# Designing an antibody Fv against an archaeal Lrp/AsnC family regulator

The target is an Lrp/AsnC family transcriptional regulator from Archaea.

Target sequence: MKVFFLIKTETGKMEEVCERLEKLKEITSTCMTYGRWDVVAEGEFKNLDAINRFLEKDMIKVTGINRSNTLIEAQ

Starting Fv, numbered sequentially along each chain: VH: EVQLLESGGGLVQPGGSLRLSCAASGLTLSDYSLTWVRQAPGKGLEWVSGIYSSTGRTYYADSVKGRFTISRDNSKNTLYLQMNSLRAEDTAVYYCAKKDKKNGEGFYWGQGTLVTVSS VL: DIQMTQSPSSLSASVGDRVTITCRSSQGVDNNLAWYQQKPEKAPQSLIYAADTLSSGVPSRFSGSGSGTDFTLTISNLQPEDFATYYCQQYDSEPWTFGGGTKVEIK

Every structure and every change in binding described here comes from computation, not from measurement.

## 1. VH S33D + VL Y91N

What happens when CDR-H1 gains an aspartate and a CDR-L3 tyrosine shrinks to asparagine?

Result: The design ranks far worse than the starting Fv, which remains the current lead. VH Ser33 hydrogen-bonds to target Glu22, while VL Tyr91 only grazes target Lys23. The mutant cannot be placed reliably. Repulsion between aspartate and Glu22 is plausible, but either mutation could be responsible.

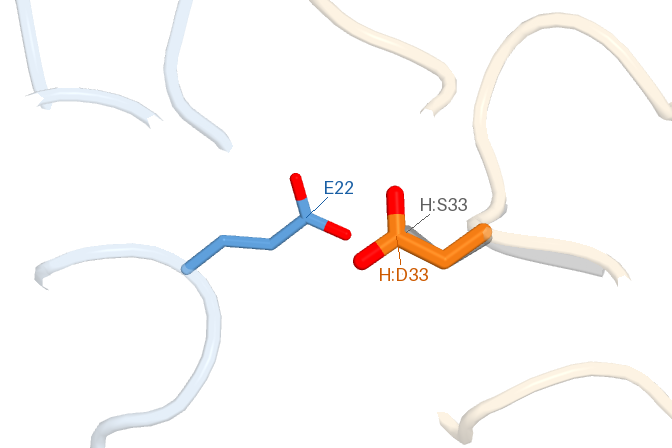
VH S33D laid onto the earlier pose, with the old side chain gray, the new one orange and target Glu22 blue. Throughout, dashed lines are the polar contacts of just the one model drawn; the description keeps to bonds found in a majority of the models.

## 2. VH S54Y + VL T53W

How do large aromatic rings fare in place of small hydroxyl side chains in CDR-H2 and CDR-L2?

Result: Predicted affinity falls sharply. In the current lead, VH Ser54 hydrogen-bonds to target Glu22 through both backbone and side chain and rests against target Thr30, while VL Thr53 hydrogen-bonds to target Lys25. No dependable pose emerges for the mutant, perhaps because one or both rings fit poorly.

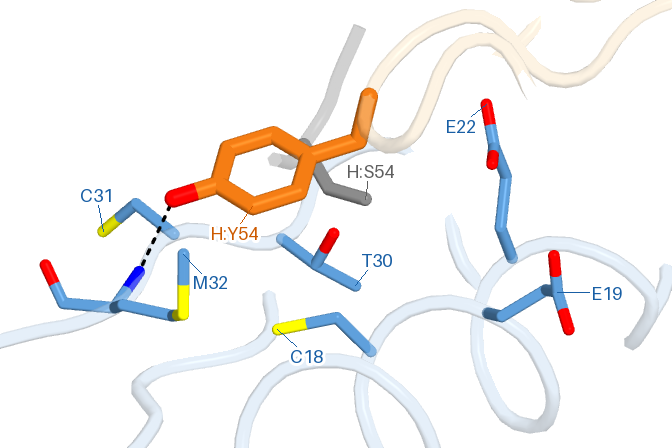
VH S54Y with target residues including Glu22 and Thr30.

## 3. VH S53A

Does it matter if this CDR-H2 serine loses its hydroxyl?

Result: The ranking is about the same, and the mutation is not kept. The serine's hydrogen bond to target Glu22 gives way to a glancing contact. Elsewhere, VL Asp52 gains a salt bridge with target Lys25, which may offset the loss.

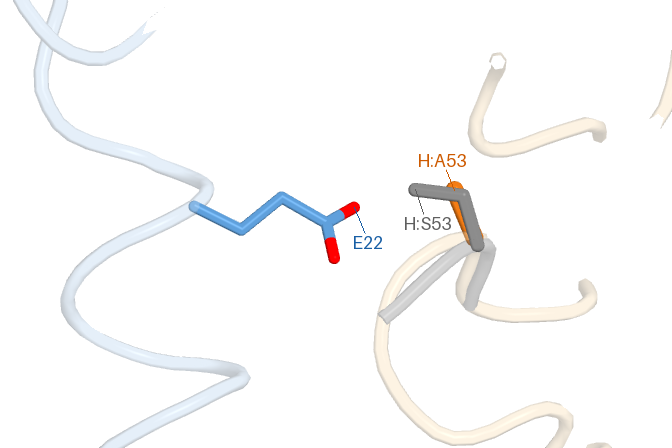
VH S53A beside target Glu22.

## 4. VH S54I

What does a branched, hydrophobic isoleucine do on its own in CDR-H2?

Result: The predicted effect is strongly negative. The complex has no trustworthy pose, so new contacts cannot be read. Isoleucine lacks the hydroxyl that VH Ser54 offers target Glu22, and its bulk probably suits this polar spot poorly.

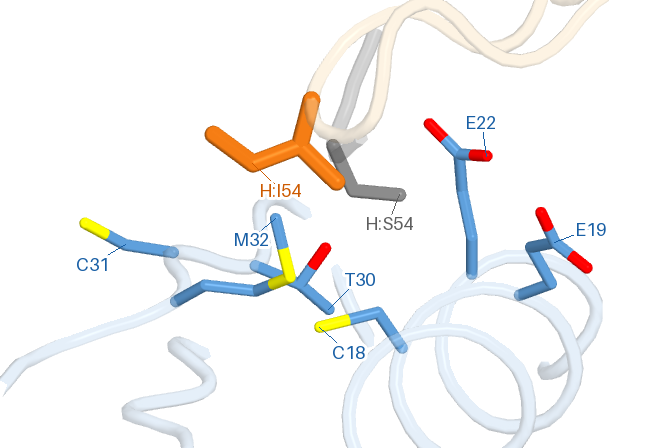
VH S54I with target residues including Cys18, Glu22 and Thr30.

## 5. VH Y52W

Can one aromatic residue stand in for another in CDR-H2?

Result: The design ranks worse. VH Tyr52 lies against target Glu19 and Lys23, whereas the tryptophan version has no well-defined placement. The larger double ring may not fit the surface that tyrosine covers.

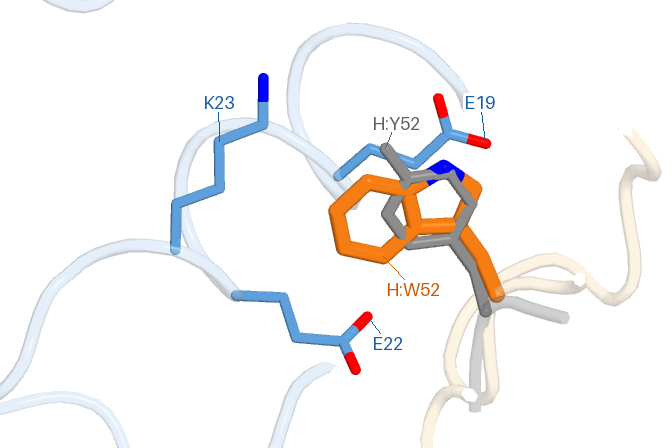
VH Y52W with target Glu19, Glu22 and Lys23.

## 6. VL N32L

What follows when a polar CDR-L1 asparagine becomes a similarly sized leucine?

Result: Predicted affinity rises greatly, and this design becomes the current lead. Asparagine only brushes target Arg20 and Lys23, but leucine packs against Lys23. Lysine carries its charge on a long hydrocarbon stem, which likely suits a nonpolar neighbour.

Other contacts shift too. VH Tyr52 now meets target Glu22, and VL Asp30 forms a salt bridge with target Arg20. VH Thr55 leaves target Cys18, and two hydrogen bonds disappear: VH Lys101 to the target Glu22 backbone, and the VL Asp92 backbone to target Arg20.

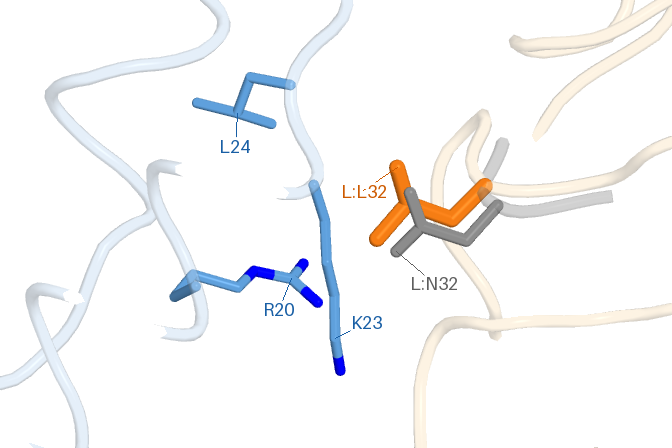
VL N32L with target Arg20, Lys23 and Leu24.

## 7. VH S53A

Does this CDR-H2 alanine behave differently now that VL Leu32 is present?

Result: The predicted effect is again neutral, so serine stays. Alanine hydrogen-bonds to target Glu22 through its backbone, and VL Trp96 picks up contact with target Lys23. The serine's own bond to Glu22 appears dispensable in both backgrounds.

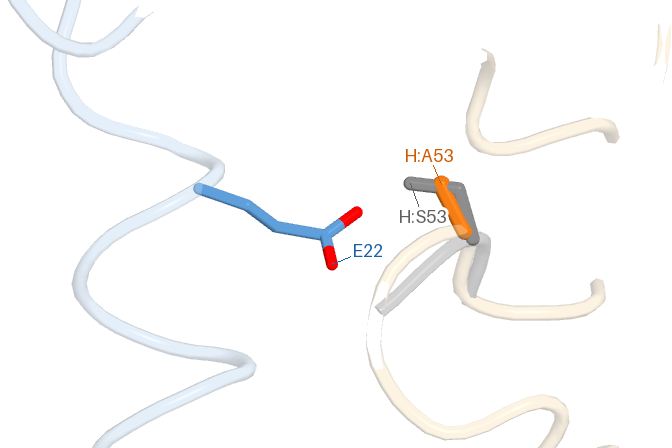
VH S53A and target Glu22.

## 8. VH N103G

What comes of removing a CDR-H3 side chain altogether?

Result: The design ranks better and takes over as the current lead. Neither asparagine nor glycine holds a lasting contact with the target, although VL Trp96 gains packing against target Lys23. The contacts at the mutated position do not explain the improvement; glycine may let the loop adopt a more comfortable shape.

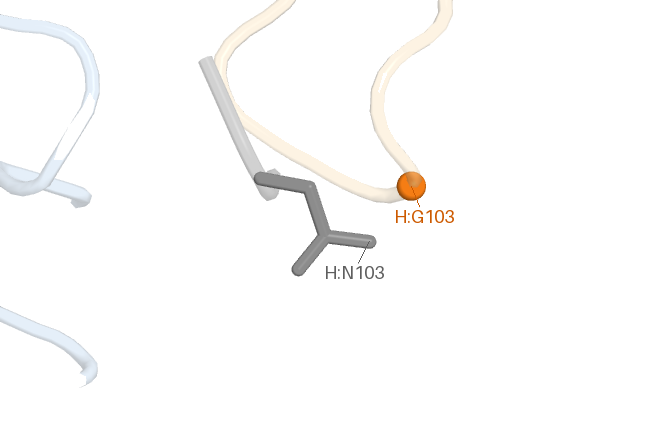
VH N103G, with the old binder laid onto the new pose and no target residue near enough to draw.

## 9. VH K101N + VL W96F

How does the Fv respond to a shorter, neutral residue in CDR-H3 and a smaller ring in CDR-L3?

Result: The predicted effect is positive, and both mutations join the current lead. VH Lys101 rests on target Thr28, whereas asparagine hydrogen-bonds to the backbone of target Leu24 and Ile27 and lies against target Lys25. VL Phe96 keeps the tryptophan's contact with target Lys23, and VH Ser53 loses a hydrogen bond to target Glu22. An amide pairs well with exposed backbone, but neither mutation is tested alone, so the credit cannot be divided.

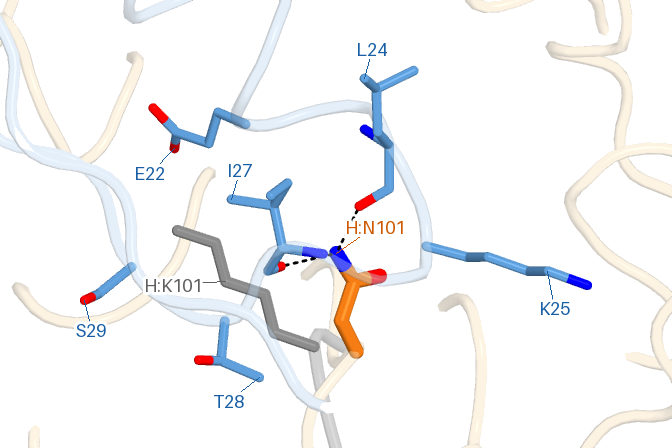
VH K101N with target residues including Leu24, Lys25, Ile27 and Thr28.

## 10. VL A50I

What does extra hydrophobic bulk bring to CDR-L2?

Result: Predicted affinity falls steeply. Isoleucine touches target Lys25 as alanine does, but framework residue VL Tyr49 loses that same lysine, and VL Phe96 loses target Lys23. The larger side chain may hold its neighbours away from the target.

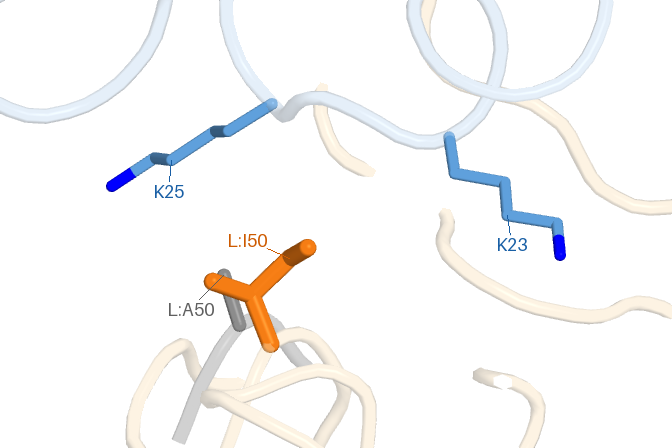
VL A50I with target Lys23 and Lys25.

## 11. VH S54E + VL L32A

Suppose CDR-H2 takes a glutamate while the CDR-L1 leucine is trimmed to alanine: which way does the ranking go?

Result: This design ranks far worse. Glutamate reaches target Cys18, Thr30, Cys31 and Met32, bonding to the Met32 backbone, but gives up the serine's hydrogen bonds to target Glu22 and Thr30. VL Ala32 loses the leucine's hold on target Lys23, and VH Tyr52, Tyr59 and Lys99 also lose packing. New contacts, including a salt bridge from VH Arg57 to target Glu15, apparently cannot compensate.

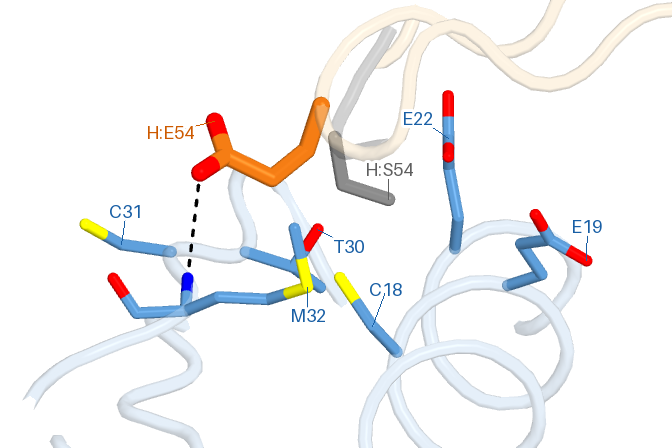
VH S54E with target residues including Cys18, Glu22, Thr30 and Met32.

## 12. VL Y91H + VL F96P

What if two CDR-L3 aromatics become histidine and proline?

Result: The predicted effect is heavily negative. In the current lead, both rings press against target Lys23. Histidine retains only the backbone hydrogen bond to it, and proline makes no stable contact. VL Asp30 and Glu94 also end up near target Asp58 and Glu19, respectively. Lost packing and like-charge repulsion could both contribute.

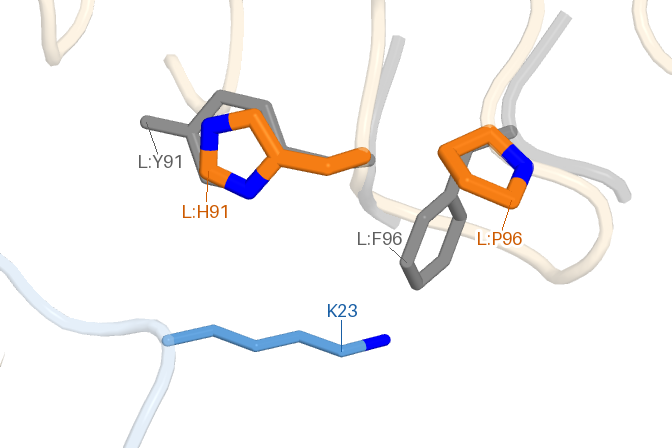
VL Y91H + VL F96P with target Lys23.

## 13. VL D92E

Does lengthening an acidic CDR-L3 side chain by one carbon make a difference?

Result: Predicted affinity is essentially unchanged, and aspartate stays. Either residue forms a salt bridge with target Arg20 and uses its backbone to hydrogen-bond to target Lys23. The flexible arginine can presumably accommodate both lengths.

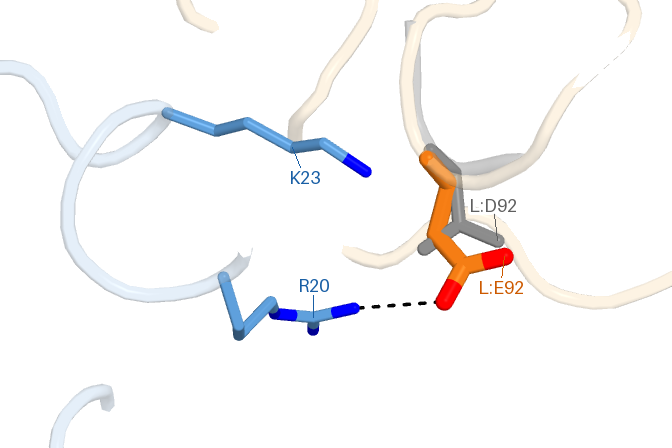
VL D92E with target Arg20 and Lys23.

## 14. VH S54R + VH N101V

How does an arginine in CDR-H2 combine with a valine in CDR-H3?

Result: The pair ranks worse than the current lead. Arginine lies along target Cys18 and Thr30 and bonds to the Thr30 backbone, but drops the serine's bonds to target Glu22. Valine cannot reproduce the asparagine's bonds to the backbone of target Leu24 and Ile27, and hardly reaches the target. Either loss could account for the decline.

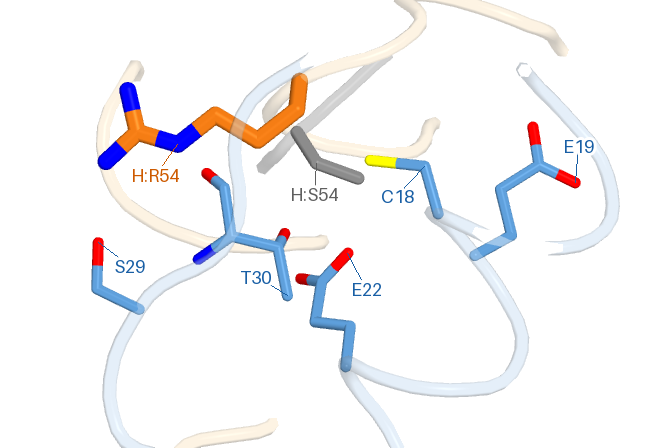
VH S54R with target residues including Cys18, Glu22 and Thr30.

## 15. VH Y52G

What does glycine do in place of this CDR-H2 tyrosine?

Result: Predicted affinity falls a long way. VH Tyr52 covers target Glu19, Glu22 and Lys23 and hydrogen-bonds to Lys23, and glycine does none of this. VL Glu94 gains a salt bridge with target Lys23 but also approaches the like-charged target Glu19. Together with design 5, this suggests a specific fit for tyrosine.

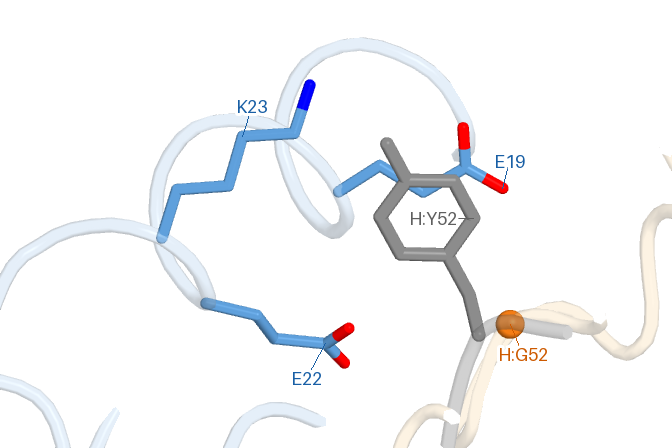
VH Y52G with target Glu19, Glu22 and Lys23.

## 16. VH S33Y + VL D92P

What should we expect from a tyrosine in CDR-H1 and a proline in CDR-L3?

Result: The design ranks far worse, and its placement on the target is uncertain. Tyrosine may crowd the spot where VH Ser33 bonds to target Glu22. Proline removes the charge that VL Asp92 pairs with target Arg20 and could distort the backbone that bonds to target Lys23. The two effects cannot be separated.

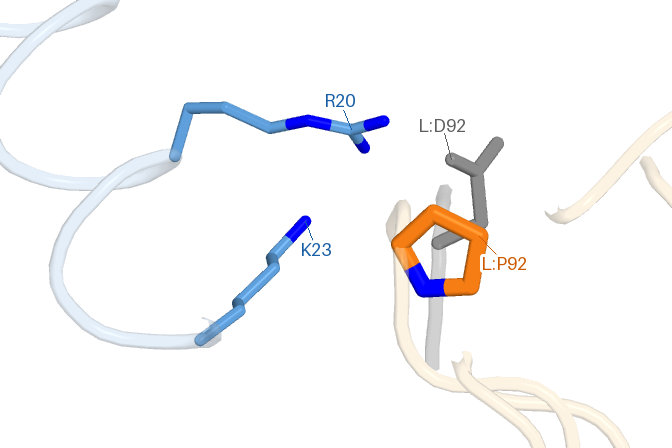
VL D92P laid onto the earlier pose, with target Arg20 and Lys23.

## 17. VH T55N

How does an amide compare with a hydroxyl at this CDR-H2 position?

Result: The ranking holds about level, and threonine is retained. Asparagine preserves the packing against target Glu15, Glu19 and Met32 and the hydrogen bond to Glu19. It adds a bond to the Glu15 backbone while VH Ser54 loses one to target Thr30, which looks like an even trade.

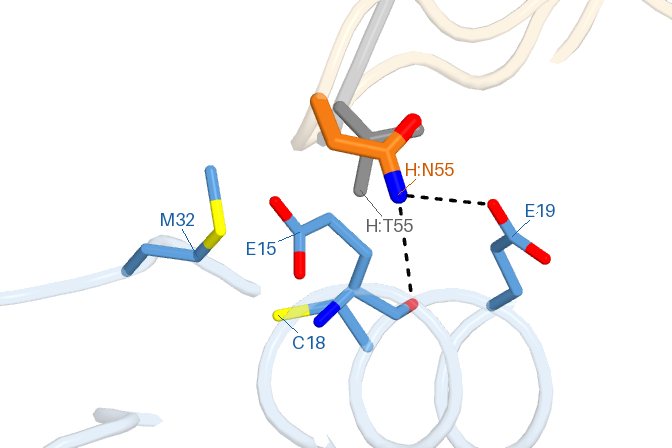
VH T55N with target Glu15, Cys18, Glu19 and Met32.

## 18. VL E94W

What happens when a CDR-L3 glutamate gives way to tryptophan?

Result: The predicted effect is negative, so the current lead stands. Glutamate only skims target Lys23, and tryptophan finds no consistent partner. VH Arg57 gains a salt bridge with target Glu15, but packing is lost between VH Tyr59 and target Glu19, and between VL Tyr91 and target Lys23. The ring may disturb its neighbours.

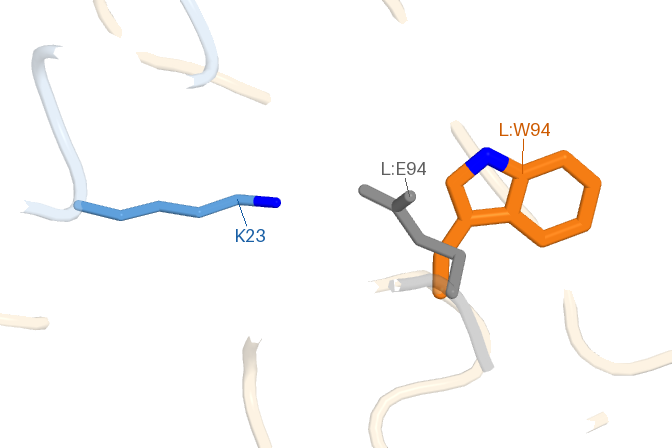
VL E94W with target Lys23.

## What this target wants from a binder

The best overall is design 9, carrying VH K101N + VH N103G + VL N32L + VL W96F. It ranks far better than the start, and its interface is predicted with confidence.

Final sequence: VH: EVQLLESGGGLVQPGGSLRLSCAASGLTLSDYSLTWVRQAPGKGLEWVSGIYSSTGRTYYADSVKGRFTISRDNSKNTLYLQMNSLRAEDTAVYYCAKKDNKGGEGFYWGQGTLVTVSS VL: DIQMTQSPSSLSASVGDRVTITCRSSQGVDNLLAWYQQKPEKAPQSLIYAADTLSSGVPSRFSGSGSGTDFTLTISNLQPEDFATYYCQQYDSEPFTFGGGTKVEIK

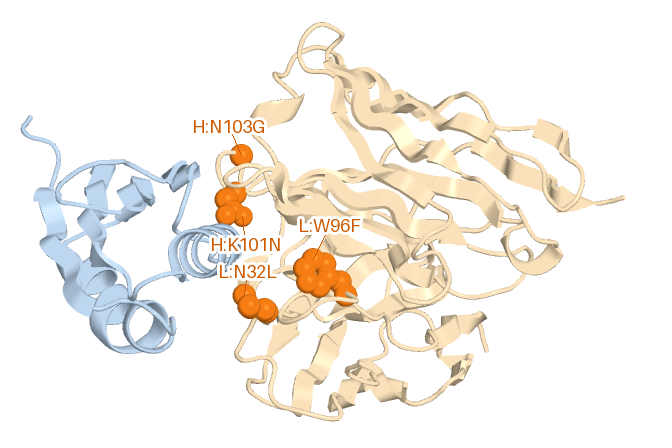
The final complex, with the target pale blue, the binder pale orange and side chains that differ from the start as orange spheres.

The predictions favor small hydrogen-bonding residues around target Glu22: serine at VH 54 and probably at VH 33, although the latter is only changed alongside other mutations. The VH Ser53 hydroxyl appears optional. Nearby, target Glu19 takes polar partners in VH Thr55 (or asparagine), Arg57 and Tyr59.

Around target Lys23, they favor nonpolar and aromatic packing from VL Leu32, Tyr91 and Phe96, together with VH Tyr52. Target Arg20 pairs with acids, VL Asp30 and either aspartate or glutamate at VL 92. Along the target loop at Leu24 to Ile27, the favored arrangement has a small alanine at VL 50 and a backbone-bonding asparagine at VH 101, with glycine at VH 103 outside the contact surface.

The predictions argue against bulk at VH 54, VL 50 or VL 94, against tryptophan or glycine at VH 52, and against stripping away the packing around target Lys23.